# Minibinder mutations against a DUF3006 protein

The target was the DUF3006 domain-containing protein from Oceanobacillus iheyensis.

Target sequence: MKGIIDRFEKDFAVILVEEQQKEYVLQKSNLPTGCTINSVVQIDERNGQLHVTLDYQQKKQLQDKATALRKALLNKKNPSKLKRKK

Starting binder: SNPFAVIKIKFIIKKLQQGKPFKKTKKHLVKILDENGTEFAKLAEKADTAEELIAVAEQAKEFFAQ

Co-folded model of the target and the binder:
Amino acid sequence: MKGIIDRFEKDFAVILVEEQQKEYVLQKSNLPTGCTINSVVQIDERNGQLHVTLDYQQKKQLQDKATALRKALLNKKNPSKLKRKK
Amino acid sequence: SNPFAVIKIKFIIKKLQQGKPFKKTKKHLVKILDENGTEFAKLAEKADTAEELIAVAEQAKEFFAQ
């Protein structure tokens, strides 16, 4: 199930799961490295334990959007031909 | 648009509609609005009822959905 990191409170993270309309409170030590506010995570139950992983699909979508915006801005200002030759 | 802020504010509105503790829920909304650098945080701080806070939350949600 998919969640977003809403906030950190001391040693805990609060994760919102929209499809369940529920908040999960987990220790930060149980989160994958690189989790920040607004990180998208997958929460999977395995062997009675919750596993939290970063959702790379959301990260890719944000990176693709930023890349497209950057391309549009560069094309608007003409190809960057401001190279100086010595 | 800020889809993360929209989702978080939807949870706040639901909590207010369910009669969750007002002061705790207000503090949470103010933090969300402040983290996103908007003047809505100041409006939320002035709200004294769930209805007033929902009105601020709905306006902020619409702002972030653009």
């Amino acid at each position: 199930m998919k969640g977003i990191i809403d906030r950190f409170e001391k040693d805990f993270a609060v994760i919102l799961v929209e499809e369940q309309q529920k908040e999960y409170v987990l220790q930060k030590s149980n989160l994958p490295t690189g989790c920040t506010i607004n990180s998208v995570v997958q929460i999977d139950e395995r062997n009675g334990q919750l596993h939290v992983t970063l959702d790379y699909q959301q990260k890719k979508q944000l990176q693709d959007k930023a890349t497209a915006l950057r391309k549009a801005l560069l094309n608007k200002k003409n190809p960057s031909k401001l190279k100086r030759k010595k | 648009s800020n889809p993360f802020a929209v989702i978080k504010i939807k949870f706040i509105i639901k909590k207010l509609q369910q009669g969750k503790p007002f002061k705790k829920t207000k503090k949470h909304l103010v933090k969300i609005l402040d983290e996103n650098g908007t003047e809505f945080a100041k409006l939320a701080e002035k709200a004294d009822t769930a209805e007033e806070l929902i009105a601020v939350a709905e306006q902020a949600k619409e702002f972030f959905a653009q």

All structures and binding effects described here were computed by a model, and none was measured at the bench.

## Helix 1 and the target's strands

The first mutant, I7T/F11S/E35M, scored far below the starting binder, which remained the template (the best design so far). Binder I7 had rested against target I4 and E18, F11 had covered target L16, E18, Q21 and K22, and E35 had only grazed target I37. The model could not place the mutant reliably, perhaps because small polar side chains removed too much nonpolar surface from helix 1.

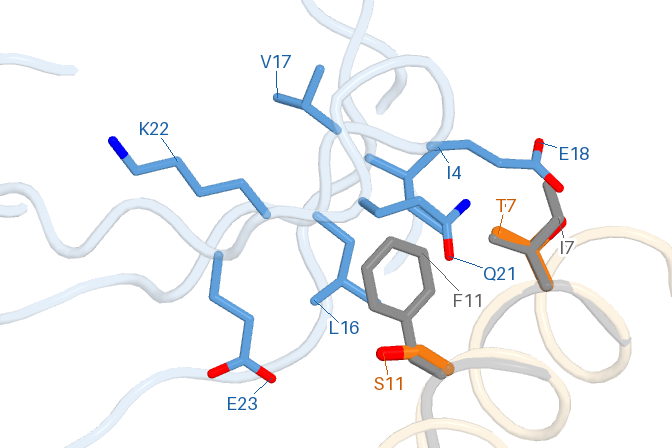
F11S and I7T laid onto the template's pose near target I4, L16 and E18, with old side chains gray, new ones orange and target residues blue. Each close-up shows one of several predicted models, with close polar atoms joined by dashes; the text counts only contacts that most of the models share.

F4W/K15S was predicted to be harmful. Binder W4 kept the phenylalanine's contacts with target I4 and N38 but not V40, while S15 gave up the lysine's salt bridge to target E23. Binder I7 now reached target L16, which evidently did not compensate.

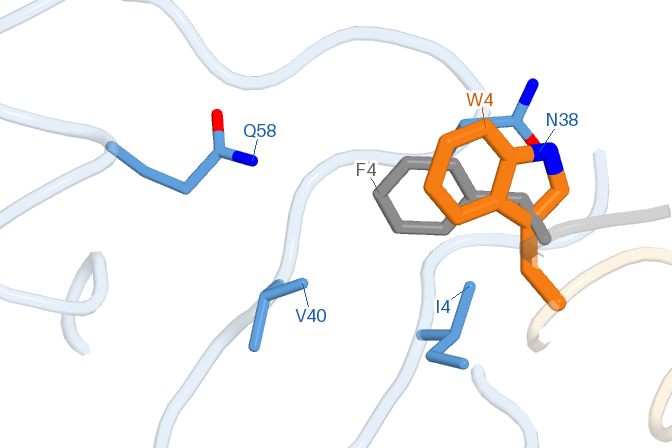
F4W with target I4, N38 and V40.

With K8L/K15N/H28Y, the modelled interface deteriorated sharply, leaving no trustworthy pose. Binder K8 had formed a salt bridge with target D6 and a hydrogen bond to N38, neither of which a leucine side chain can make. The K15 bridge to target E23 went too, and H28, hydrogen-bonded to target D6 and R7, was replaced, so the cause was not isolated.

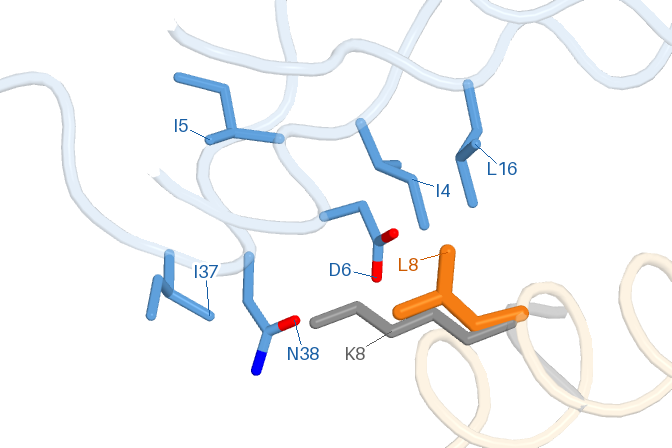
K8L laid onto the template's pose beside target D6, L16 and N38.

S1N/K14Q was predicted to be neutral and was not kept. Binder position 1 made no lasting contact with either side chain. K14 had hydrogen-bonded to target Q21, and the glutamine bonded to that residue's backbone, apparently an even trade.

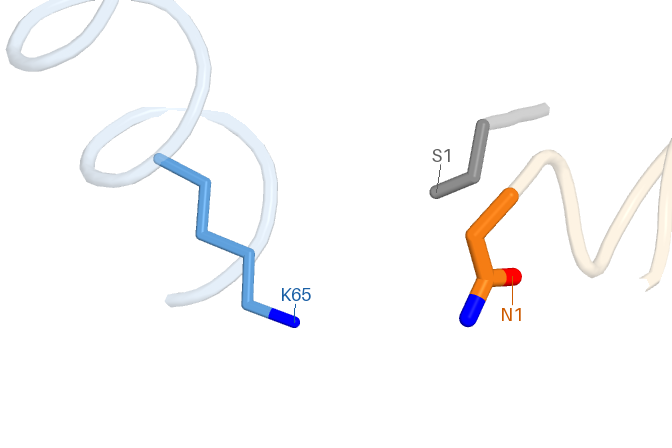
S1N with target K65.

F4I/K14M scored above the template and replaced it. The binder shifted, with its new I4 still against target I4 and N38 but away from V40. M14 lay against target Q21 where the lysine had made a hydrogen bond. Methionine's flexible, nonpolar chain may suit that spot, though the smaller residue at position 4 could equally have helped.

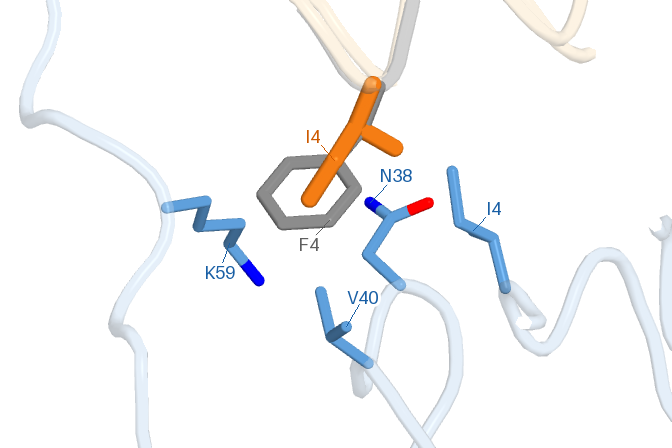
F4I with target I4, N38 and V40, the old binder laid onto the new pose.

## The patch around target L16

F11H/K46E was predicted to bind more weakly than the new template. Binder F11 had spanned target L16, V17, E18, Q21, K22 and E23, whereas histidine held only L16 in a shifted pose. Since binder position 46 lay off the interface, the smaller, more polar ring was the likelier cause.

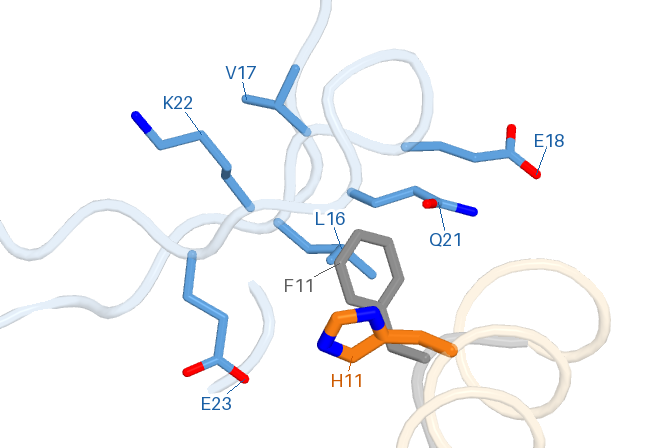
F11H with target L16, V17, E18 and Q21 to E23.

I7V/F11H was predicted to be strongly deleterious, and no dependable pose emerged. The same histidine now came with a shorter side chain at binder position 7, where isoleucine had met target I4 and E18. The steeper fall suggested that I7 and F11, one helical turn apart, worked as a single nonpolar surface.

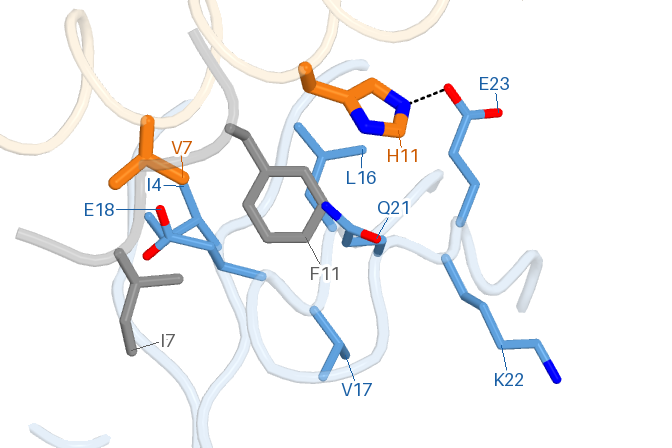
F11H and I7V with target I4, L16, E18 and Q21.

## The charged residues from target D6 to E23

H28Y/N36I/E52G improved the modelled interface and became the template. On helix 2, binder H28 had hydrogen-bonded to target D6 and R7. In the adjusted pose, tyrosine kept the bond to D6 and leaned against both residues. Binder positions 36 and 52 had no lasting target contact before or after, but an indirect contribution could not be excluded.

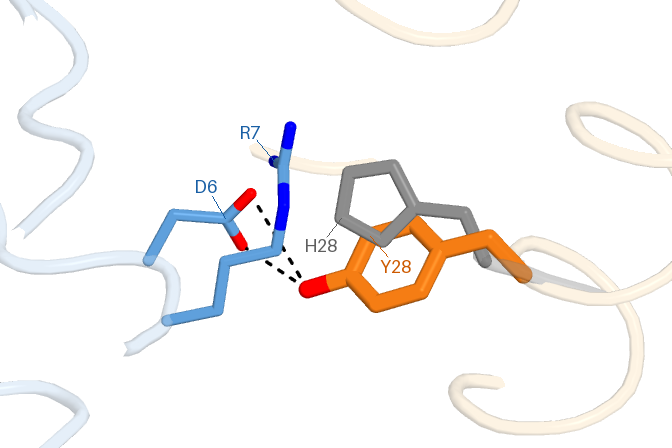
H28Y with target D6 and R7.

K8E/K10R scored far below this template, with no reliable placement. Binder K8 had paired with target D6, and K10 had by now formed a salt bridge with target E18. Arginine preserved the charge at position 10, so the more plausible culprit was the glutamate, which would repel D6.

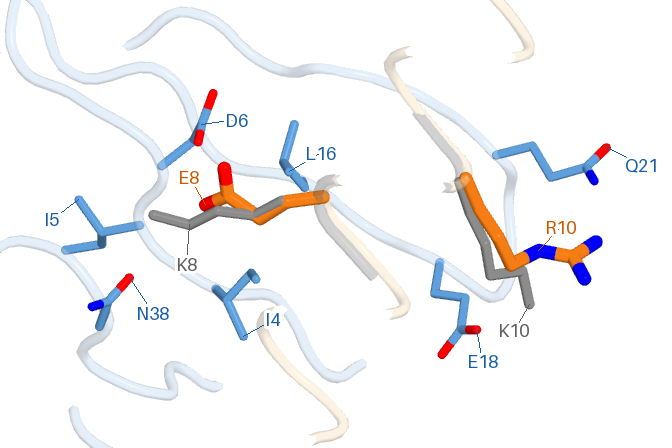
K8E and K10R laid onto the template's pose near target D6, E18 and N38.

I7H/K15N/Y28K was also predicted to be very harmful, and its pose was uncertain. It put a polar ring at the binder's contact with target I4 and E18, removed the salt bridge to target E23, and introduced a positive charge where Y28 had met target R7. Any of these could have contributed.

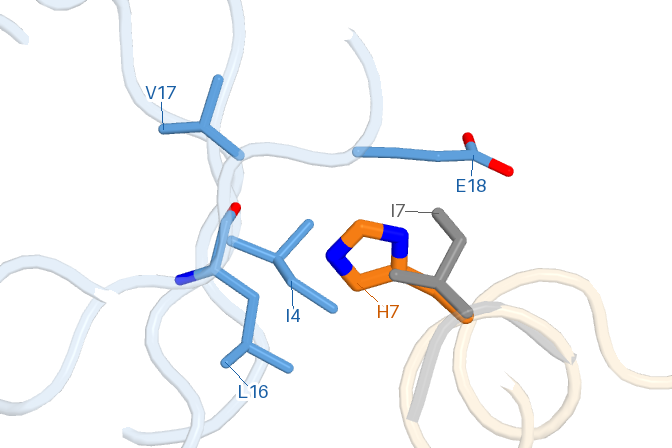
I7H laid onto the template's pose near target I4, L16 and E18.

K15W/Y28H was predicted to bind more tightly and was carried forward. Binder K15 had bridged to target E23 but sat near the like-charged R7. Tryptophan removed that repulsion, lay against target L16 and E23, and hydrogen-bonded to E23, offering a broad surface that serine and asparagine lacked. The restored H28 made the same contacts as the tyrosine, so W15 was the likelier source of the gain. As the pose shifted, binder K24 found a salt bridge with target E9, and F11 left E23.

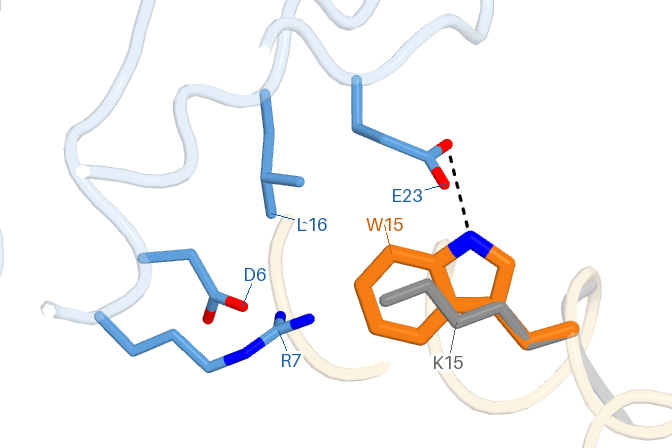
K15W with target R7, L16 and E23, the old binder laid onto the new pose.

## Helix 1 along target I4, E18 and Q21

S1N/I7L/K10Y scored far below the tryptophan-bearing template. Binder N1 stayed clear of the target, and L7 met target I4 and E18 as isoleucine had. Y10 exchanged the salt bridge to target E18 for contact and a hydrogen bond with Q21. The lost charge pair may have mattered, but the contacts did not fully explain so large a drop.

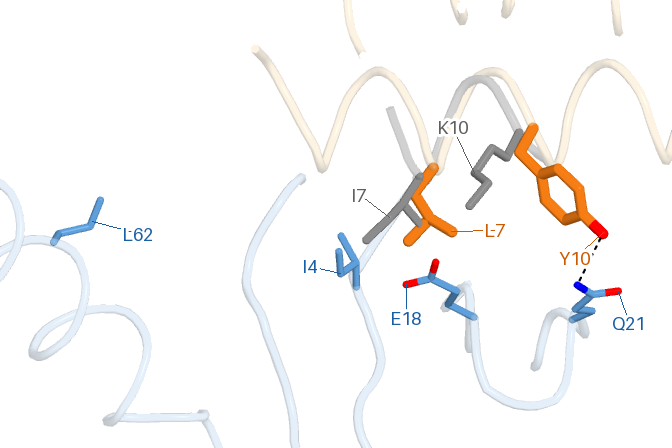
I7L and K10Y with target I4, E18 and Q21.

F11L/K20Q was predicted to be deleterious. Binder L11 reached target L16, E18 and Q21 but missed V17 and K22, while position 20 remained off the interface. The pose moved, parting binder W15 from target L16 and binder K24 from target E9. Being hydrophobic was apparently not enough at position 11, where the flat ring seemed to help seat the whole binder.

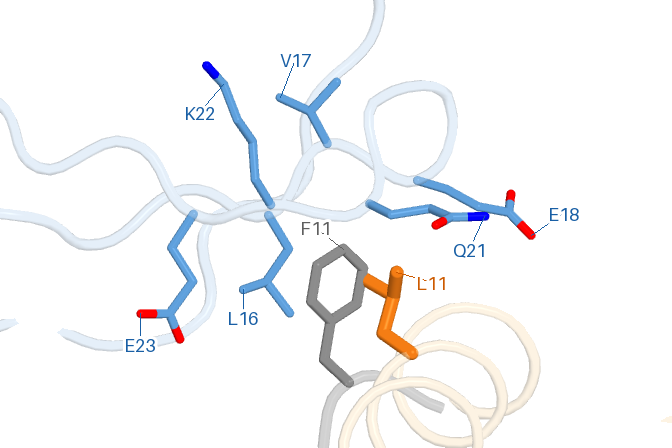
F11L with target L16, V17, E18, Q21 and K22.

With P3L/I7T, the modelled interface deteriorated. Binder L3 brushed target K65, where proline had made no lasting contact. T7 stayed against target I4 and E18 in a shifted pose and even added a hydrogen bond to E18. That bond may not have repaid the lost nonpolar bulk, though replacing the proline could also have mattered.

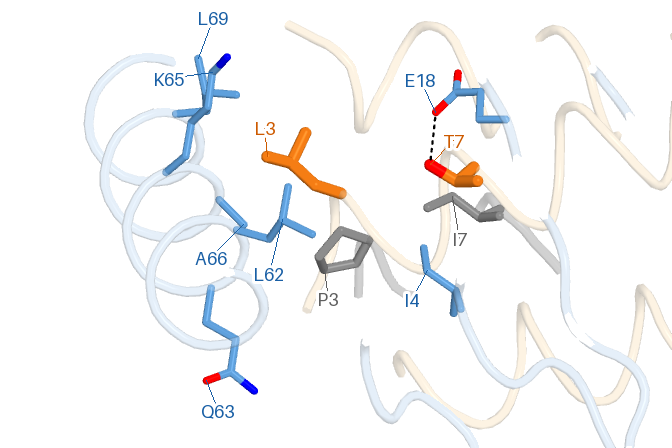
I7T and P3L with target I4, E18 and K65.

## Helix 2 and the interface margins

K24E/H28R was predicted to bind more weakly. The glutamate abolished binder K24's salt bridge with target E9. Binder R28 gained one with target D6, but brought its positive charge close to target R7, which histidine had simply rested against. With opposite charges side by side on the target, the attraction probably came at a price.

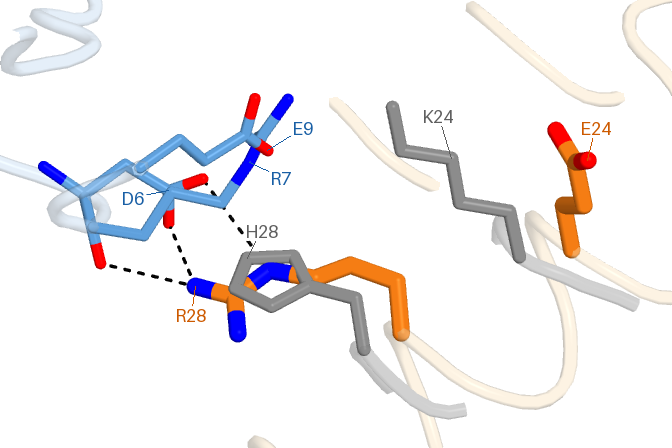
H28R and K24E with target D6, R7 and E9.

P3I/I32V scored below the template. Binder position 3 made no lasting contact either way, and valine lost only I32's faint touch on target D6. The contacts offered little explanation.

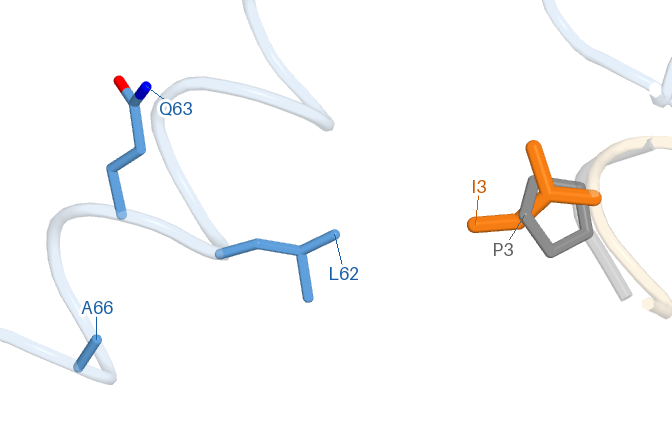
P3I with target L62, Q63 and A66.

K10L/K24S/Q66D was predicted to be strongly harmful. Binder L10 merely skimmed target E18, S24 no longer engaged target E9, and position 66 stayed away from the interface. Losing the salt bridges to both glutamates was the most natural explanation.

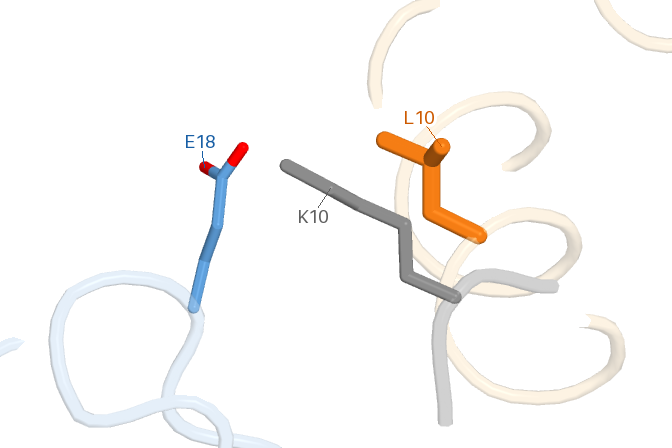
K10L with target E18.

## Binder position 11 and the surrounding contacts

K10A/F11L/H28F scored far below the template and could not be docked with confidence. Alongside the leucine tried earlier at binder position 11, alanine removed the charge facing target E18, and phenylalanine removed the side-chain hydrogen-bonding ability opposite target D6. These losses probably compounded.

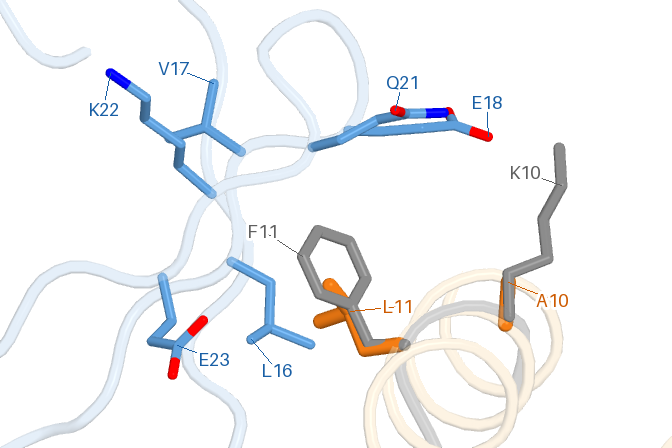
F11L and K10A laid onto the template's pose near target L16, E18 and Q21.

K8E/F11Q was predicted to be severely deleterious, again without a credible pose. Binder K8 had held target D6 through both side chain and backbone and had bonded to N38. Glutamate set a like charge against D6, while glutamine took the aromatic ring off the patch around target L16.

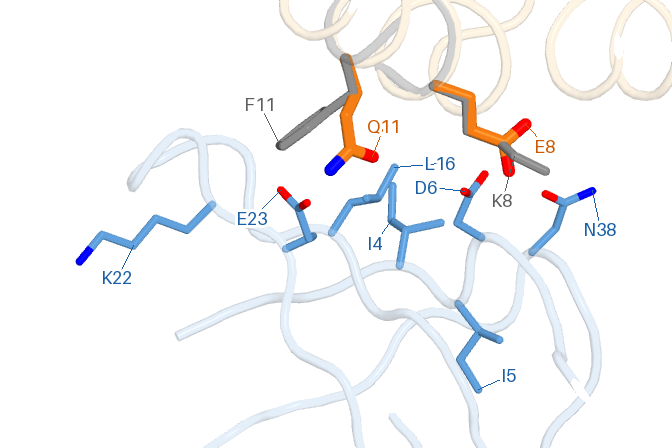
F11Q and K8E laid onto the template's pose near target D6, L16 and N38.

## What this target wants from a binder

The best design was the K15W/Y28H mutant, which differed from the start by F4I/K14M/K15W/N36I/E52G. It scored far above the starting binder, and its interface was predicted with confidence.

Final binder: SNPIAVIKIKFIIMWLQQGKPFKKTKKHLVKILDEIGTEFAKLAEKADTAEGLIAVAEQAKEFFAQ

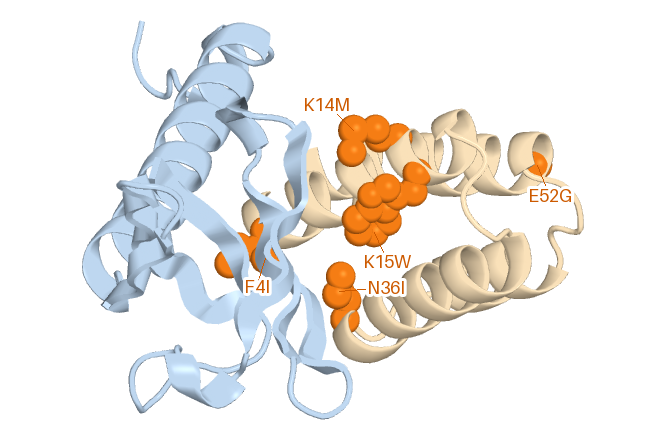
The final complex, with the target pale blue, the binder pale orange and side chains that differ from the start as orange spheres.

The predictions favored a nonpolar face on binder helix 1. At its center was F11, covering target L16, V17, E18, Q21 and K22, with I7 against target I4 and E18. Every mutant that changed either position scored lower. Around them, the favored binder residues were isoleucine at 4 against target I4 and N38, methionine at 14 against target Q21, and tryptophan at 15 against target L16 and E23.

The model also favored lysines facing the target's acidic residues: binder K8 with D6, K10 with E18 and K24 with E9. At binder position 28, the preferred choice was a ring able to hydrogen-bond, histidine or tyrosine, against target D6 and R7.

The changes to avoid, going by these predictions, were smaller or more polar residues at binder positions 7 and 11, acidic or uncharged replacements for those lysines, and positive charge beside target R7. Because every mutant combined mutations, each preference remained an inference.